Scientist: The target is a HEPN domain-containing protein from a marine sediment metagenome: MMVDNNKNEFNRWFSQAKHDYKVAKDNLDLKNYDWVCFQSQQSTEKALKAFLFLKGERGLITHSIFNLLNFCKKIEPDFSKLSKIKKLDQYYIAARYPNGLPDNIPCEYYSREDAEECLNYAGQTISLIENLTK

The starting nanobody, numbered sequentially, is: DVQLQASGGGSVQAGGSLRLSCVASQNISDFFIVGWYRQVPGSQRERVALIFDRKTRYAGSVEGRFTISRDNAKNSIYLQMNNLKPEDSAVYYCRARGYGDYWGQGTQVTVSS

Co-folded model of the target and the binder:
């Protein structure tokens, strides 16, 4: 009963994570590199949350890849292989508008190389979780 | 709790230079976005210079005259200000953004014509 709910939450969140990854890939082709980076962060966040929901964790309101990754590592040591994905946090932070200042990072700050790196991090996260949950 | 301590302000004549420093109480390598802002009384605080993952951006009014840098080993953020103009007079605030969002206390820059 609780395992069935955990599996249902995993499927819901992990499907959304894979959808966000696909959108990020499409934006790479369209040269929307800022959106690739942000969508890669979103994909990774949802994938990590999906894994934690599968393991019975609840109340995961953080957007921080670093914090989510640390929770995942406590359950499954293989997540230590993803230590670099915390860099995605900068793209969530860059998109925030926390105090009414126009603090967005201009789109010309983003390169194809940045976008490809972000997409790679999201892909690695999805692949690891697919392997752990087969 | 991270504290940022800004210094290096002062009075100079137009055309002069100042170097602002901002020292953090803790390691800043995880602060992904660092910058300098300035505020004239009665106005909104404005972004002057920014570092985002080794990329710099400047307000148009200071581009070519100001240079932002960071030194993670010294937990410090700097603003080199050259060819100062009276319009640059303001309180300058450093900011460091990562998992938290922290501001320095400000340092006054006054440029006389």
């Amino acid at each position: 009963m609780m395992v069935d709910n955990n599996k249902n939450e995993f499927n819901r969140w992990f499907s959304q994570a894979k959808h966000d990854y696909k959108v990020a890939k499409d934006n790479l082709d369209l040269k929307n590199y800022d959106w690739v980076c942000f969508q890669s962060q979103q994909s990774t966040e949802k994938a990590l949350k999906a894994f934690l929901f599968l393991k019975g964790e609840r109340g995961l309101i953080t957007h921080s890849i670093f914090n989510l990754l640390n929770f995942c590592k406590k359950i499954e040591p293989d997540f230590s292989k993803l230590s670099k994905i915390k860099k995605l946090d900068q793209y969530y932070i860059a998109a925030r508008y926390p105090n009414g200042l126009p603090d967005n990072i201009p789109c010309e700050y983003y390169s194809r190389e940045d976008a490809e790196e972000c997409l790679n991090y999201a892909g690695q996260t999805i692949s690891l979780i697919e392997n752990l949950t087969k | 709790d991270v504290q940022l301590q800004a210094s290096g302000g002062g009075s100079v004549q137009a055309g002069g230079s100042l170097r602002l420093s901002c020292v953090a109480s803790q390691n800043i390598s995880d602060f992904f976005i660092v910058g300098w802002y300035r505020q004239v009384p009665g106005s909104q605080r404005e972004r002057v210079a920014l570092i985002f993952d080794r990329k710099t951006r400047y307000a148009g009014s200071v581009e070519g005259r100001f240079t932002i840098s960071r030194d993670n080993a010294k937990n410090s953020i700097y603003l080199q200000m050259n060819n100062l103009k009276p319009e640059d007079s303001a309180v300058y605030y450093c900011r460091a953004r990562g998992y938290g969002d922290y501001w320095g206390q400000g340092t006054q820059v006054t440029v006389s014509s």

All structures and binding outcomes here are computed, not measured.

Could Tyr99→Val in the nanobody's CDR3 boost binding?

Colleague: No, it is predicted to reduce binding. Neither version has a reliable pose, so contacts cannot explain why. The starting design remains the current lead.

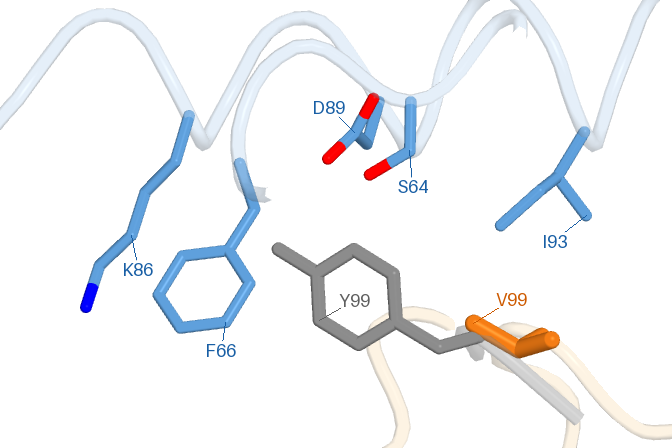
Tyr99→Val near target Ser64, Phe66 and Asp89, with the old side chain gray, the new one orange and target residues blue. Throughout, dashed lines are the polar contacts of just the one model drawn; only those that persist from model to model count as bonds in the text.

Scientist: How does Phe32→Tyr/Arg57→Lys, in CDR1 and CDR2, compare with the current lead?

Colleague: It is expected to underperform. Both mutations are conservative, and the docking stays too uncertain to blame either.

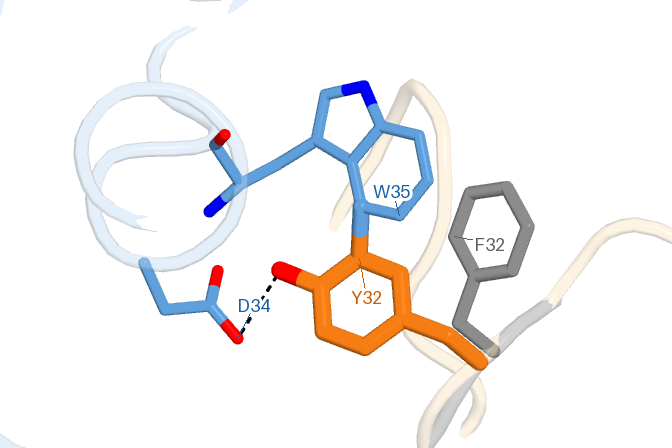
Phe32→Tyr near target Asp34 and Trp35, with the old binder laid onto the new pose.

Scientist: Does Phe52→Ile in CDR2 help or harm?

Colleague: It harms predicted binding. An aromatic ring gives way to a branched chain, but there is no trustworthy pose to interpret.

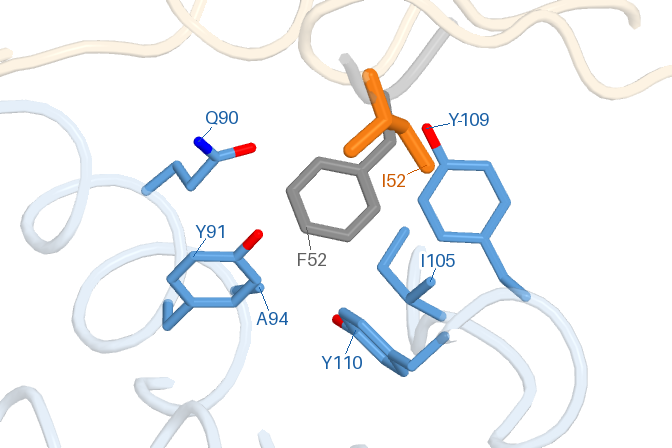
Phe52→Ile near target Tyr91, Ile105, Tyr109 and Tyr110.

Scientist: Does Phe31→Glu/Arg57→Lys retain, exceed or fall short of the current lead's binding?

Colleague: It is predicted to exceed it, and takes over as lead. A credible pose emerges: in CDR1, Glu31 lies against target Lys86 and Asp89, forming a salt bridge with the lysine, while Lys57 rests on target Tyr109. Charge pairing plausibly helps, though neither mutation appears alone.

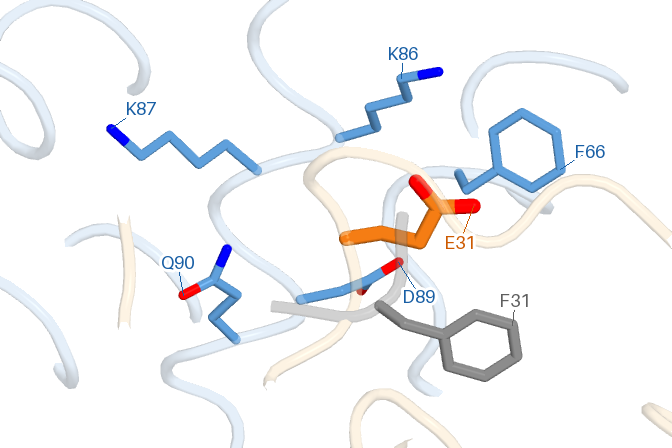
Phe31→Glu near target Lys86, Lys87 and Asp89, with the old binder laid onto the new pose.

Scientist: Could Ile33→Ser in CDR1 strengthen binding?

Colleague: No, predicted binding drops sharply. Ile33 sits against target Gln90 and Ile105, and with serine the pose becomes uncertain. A small polar group probably cannot replace that hydrophobic packing.

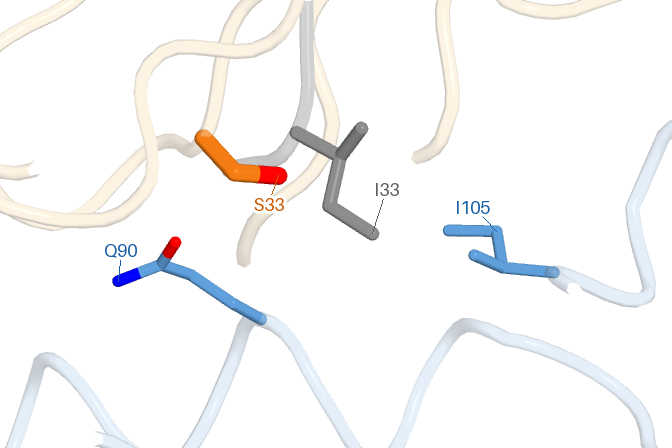
Ile33→Ser beside target Gln90 and Ile105.

Scientist: How does Arg97→Ala in CDR3 measure up?

Colleague: It is predicted to underperform badly. The binder's Arg97 leans on the target's Tyr97, and alanine leaves no dependable pose, suggesting that the long, charged side chain helps seat the nanobody.

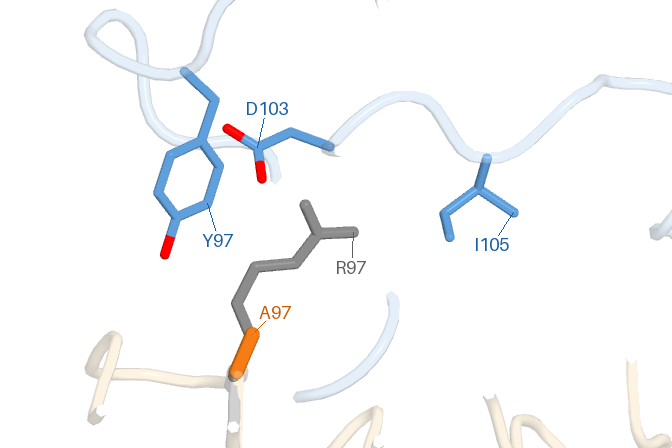
Arg97→Ala near target Tyr97, Asp103 and Ile105, with the variant laid onto the earlier pose.

Scientist: Is Phe32→Asp/Arg97→Gly helpful or harmful?

Colleague: Very harmful, by prediction. Phe32 only grazes target Gln90, while Arg97 meets target Tyr97, and replacing both leaves the docking unresolved. Losing the arginine may suffice, given the alanine result, so Asp32 cannot be judged.

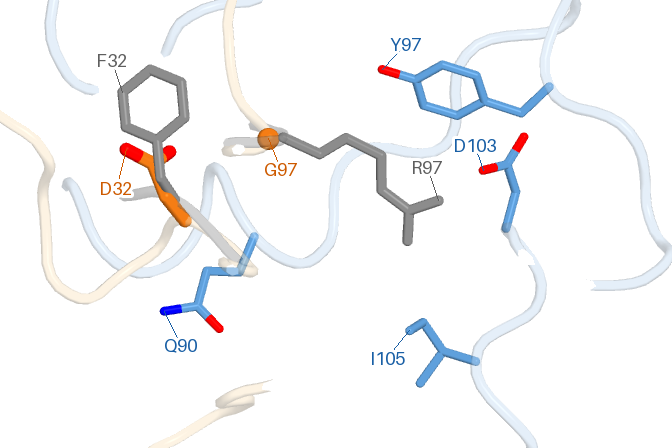
Phe32→Asp/Arg97→Gly near target Gln90, Tyr97 and Asp103, with the variant laid onto the earlier pose.

Scientist: Where does Phe52→Pro stand against the current lead?

Colleague: Its predicted binding falls far short, with no convincing pose. Phe52 nestles among target Tyr91, Ile105, Tyr109 and Tyr110. Since isoleucine also loses ground, this largely aromatic patch seems to favor a broad, flat ring.

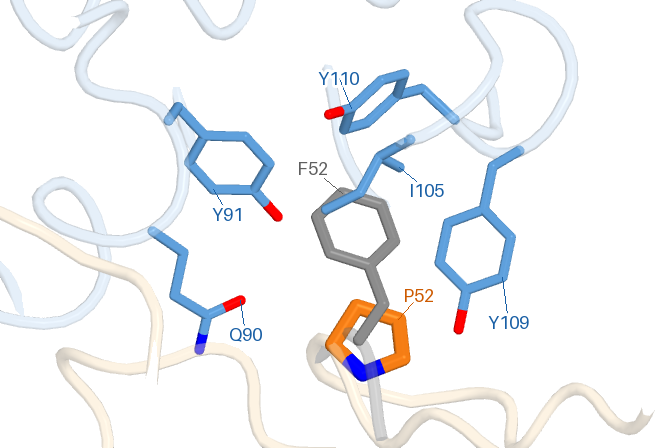
Phe52→Pro among target Tyr91, Ile105, Tyr109 and Tyr110.

Scientist: Could Asp53→Ala in CDR2 improve binding?

Colleague: Yes, it is predicted to, and this candidate becomes the current lead. Asp53 forms a salt bridge with target Lys87 but sits near the target's acidic Asp114 and Glu117. Alanine keeps the backbone hydrogen bond to target Gln90 and touches target Tyr91, while nearby contacts shift. Relief from repulsion probably outweighs the lost bridge.

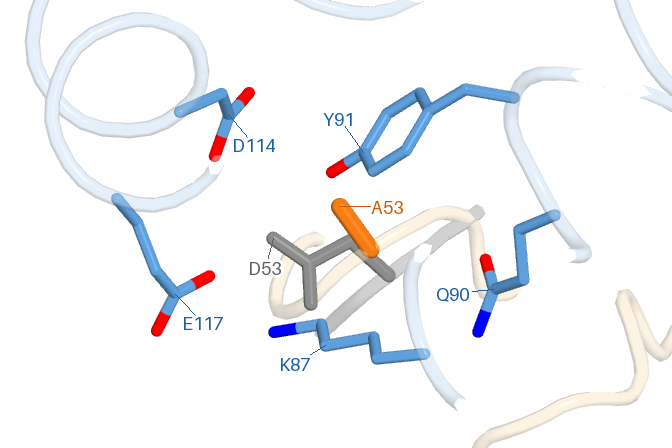
Asp53→Ala near target Lys87, Tyr91, Asp114 and Glu117.

Scientist: How does Tyr99→Ala compare?

Colleague: It is expected to outperform the current lead, and replaces it. Either residue contacts target Ser64, so the ring looks dispensable. The binder's Lys55 regains a hydrogen bond to the backbone of target Tyr109, while Ile33 and Phe52 shed some packing. These shifts offer no clear cause, and valine's earlier loss, in a poorly docked design, cautions against assuming that smaller always wins.

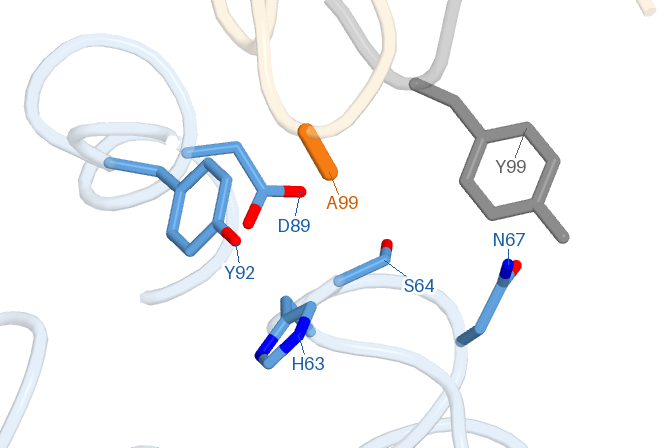
Tyr99→Ala near target His63, Ser64 and Tyr92.

Scientist: Does Asp30→Asn/Ile33→Pro, both in CDR1, help or harm?

Colleague: It harms predicted binding severely. Asp30 pairs with target Lys87 and makes a backbone hydrogen bond to target Gln90, whereas neutral Asn30 holds no lasting contact. Glu31 also loses its bridge to target Lys86. Pro33 still meets target Gln90 and Ile105 but may distort the loop, so either mutation could be responsible.

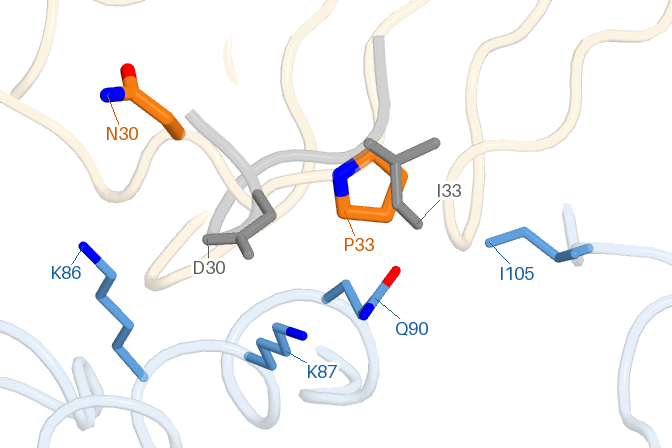
Asp30→Asn/Ile33→Pro beside target Lys86, Lys87, Gln90 and Ile105.

Scientist: Does Arg95→Asn/Gly98→Lys in CDR3 retain, exceed or fall short of the current lead?

Colleague: It falls far short in the predictions. Arg95's contact with target Asp103 disappears. Gly98 only brushes target Asp89 and Tyr92, and lysine adds a salt bridge to that aspartate, yet Glu31's bridge and some packing by Asp30 and Ala99 are lost. A new charge pair is no guarantee of a better interface.

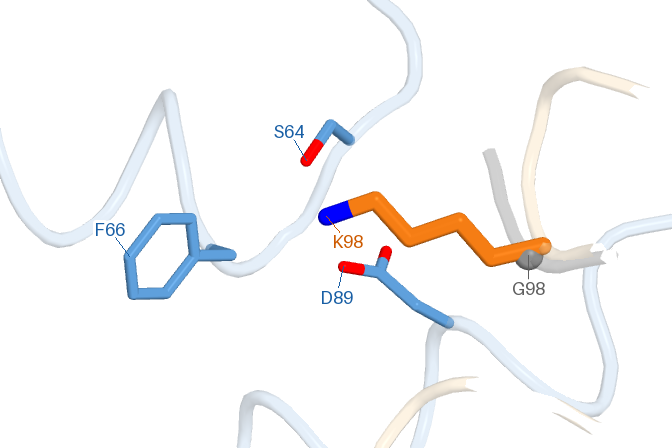
Gly98→Lys near target Ser64, Phe66 and Asp89.

Scientist: Could Ser29→Asp in CDR1 boost binding?

Colleague: Yes, modelled binding improves, making this the current lead. Serine scarcely reaches target Lys86, whereas aspartate forms a salt bridge with it. Framework Arg47 also gains contact with target Pro106. The acidic run at binder positions 29 to 31 seems to complement the target's adjacent helical lysines.

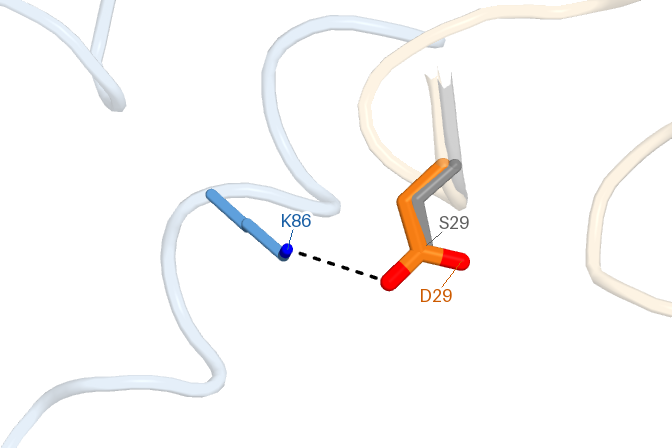
Ser29→Asp beside target Lys86.

Scientist: How does Ile33→Pro/Arg97→His fare?

Colleague: It is expected to do far worse, and the nanobody docks differently. Position 33 keeps target Ile105 but trades Gln90 for Tyr109. Arg97's hydrogen bond to the backbone of target Asp103 gives way to histidine contacts with target Pro106 and Tyr109. The mutations' effects cannot be separated.

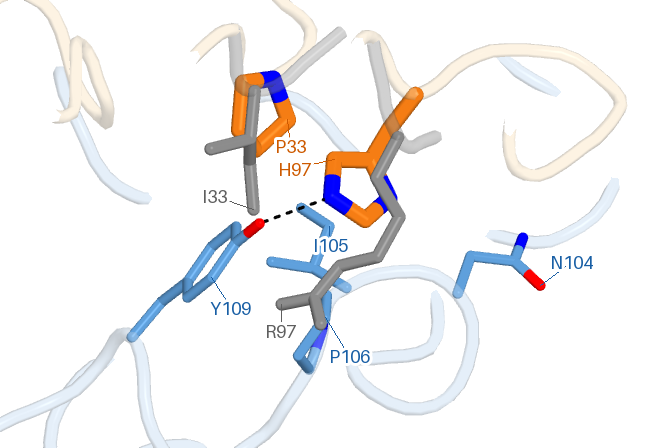
Ile33→Pro/Arg97→His near target Ile105, Pro106 and Tyr109, with the old binder laid onto the new pose.

Scientist: Is Asp30→Asn/Glu31→Ser a help or a harm?

Colleague: A large predicted harm. Asn30 keeps the backbone hydrogen bond to target Gln90 and Ser31 still touches target Lys86, but their salt bridges to the target's lysines vanish. Framework Tyr37 also lets go of target Asp103, although Arg97 gains a bridge there. Similar polarity apparently cannot replace negative charge.

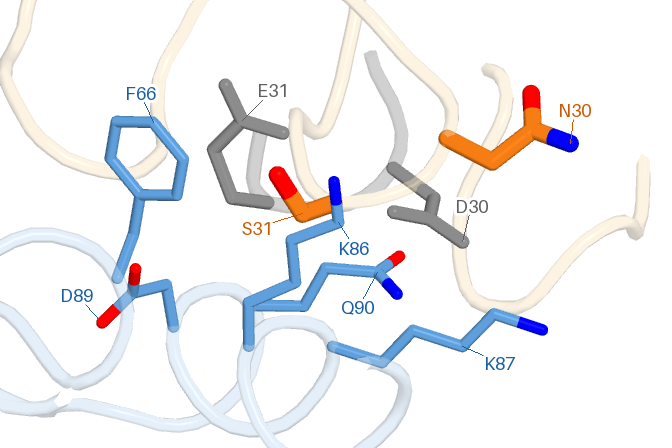
Asp30→Asn/Glu31→Ser near target Lys86, Lys87 and Gln90.

Scientist: Where does Asp30→Glu/Ala99→Arg leave binding?

Colleague: Far below the current lead, by prediction. Glu30 keeps the links to target Lys87 and Gln90 but misses Lys86. Position 99 moves from target Ser64 to Phe66, and Tyr37 again loses target Asp103. Either longer side chain might disturb the fit.

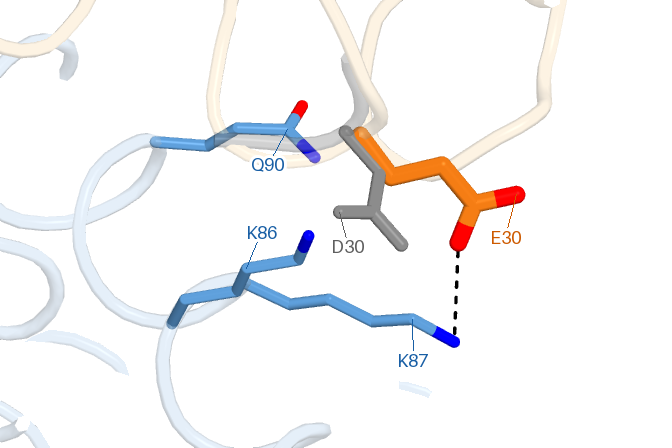
Asp30→Glu beside target Lys86, Lys87 and Gln90.

Scientist: Could Gly98→Glu increase binding?

Colleague: No, it is predicted to weaken binding greatly. Where glycine only skims the surface, glutamate puts negative charge beside target Asp89, and Asp30 loses its bridges to target Lys86 and Lys87. Repulsion is a plausible cause. The Lys98 candidate, though doubly mutated, also disturbs CDR1, so limited room may matter too.

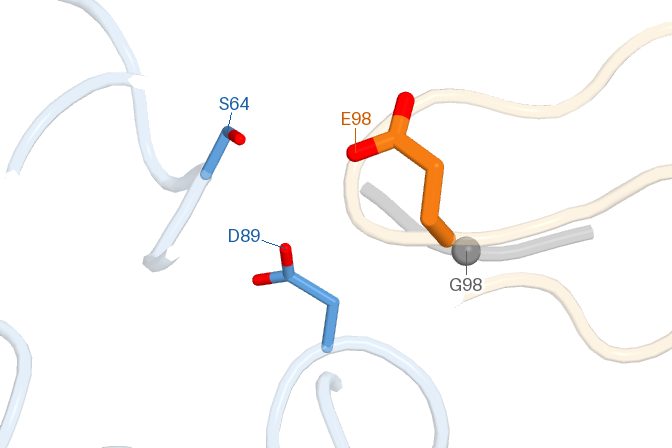
Gly98→Glu near target Ser64 and Asp89.

Scientist: Which design is best overall?

Colleague: The one carrying Ser29→Asp/Phe31→Glu/Asp53→Ala/Arg57→Lys/Tyr99→Ala, with a confidently modelled interface and far better predicted binding than the start: DVQLQASGGGSVQAGGSLRLSCVASQNIDDEFIVGWYRQVPGSQRERVALIFARKTKYAGSVEGRFTISRDNAKNSIYLQMNNLKPEDSAVYYCRARGAGDYWGQGTQVTVSS

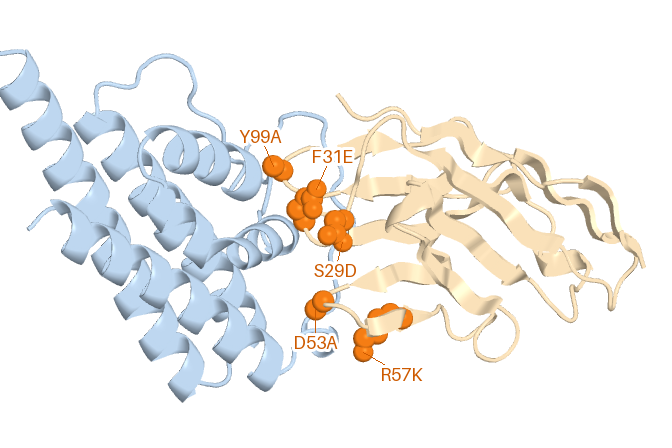
The final complex, with the target pale blue, the binder pale orange and side chains that differ from the start as orange spheres.

Scientist: What does this target want from a binder?

Colleague: The predictions favor acidic residues at binder positions 29 to 31, facing target Lys86 and Lys87. They also favor hydrophobic Ile33 against target Gln90 and Ile105, and aromatic Phe52 among the target's tyrosines. Small, neutral Ala53 suits its spot, while neighboring Arg54 and Lys55 pair with target Glu117 and Asp114, and Lys57 rests on target Tyr109. The binder's Tyr37, Arg47 and Arg97 offer hydrogen bonds or positive charge to target Asp103. Gly98 and Ala99 keep the tip of CDR3 compact.

The predictions argue against neutralizing the acidic CDR1 run, replacing Ile33, Phe52 or Arg97 with the smaller residues considered here, and placing acids at binder positions 53 or 98, where the target already carries negative charge.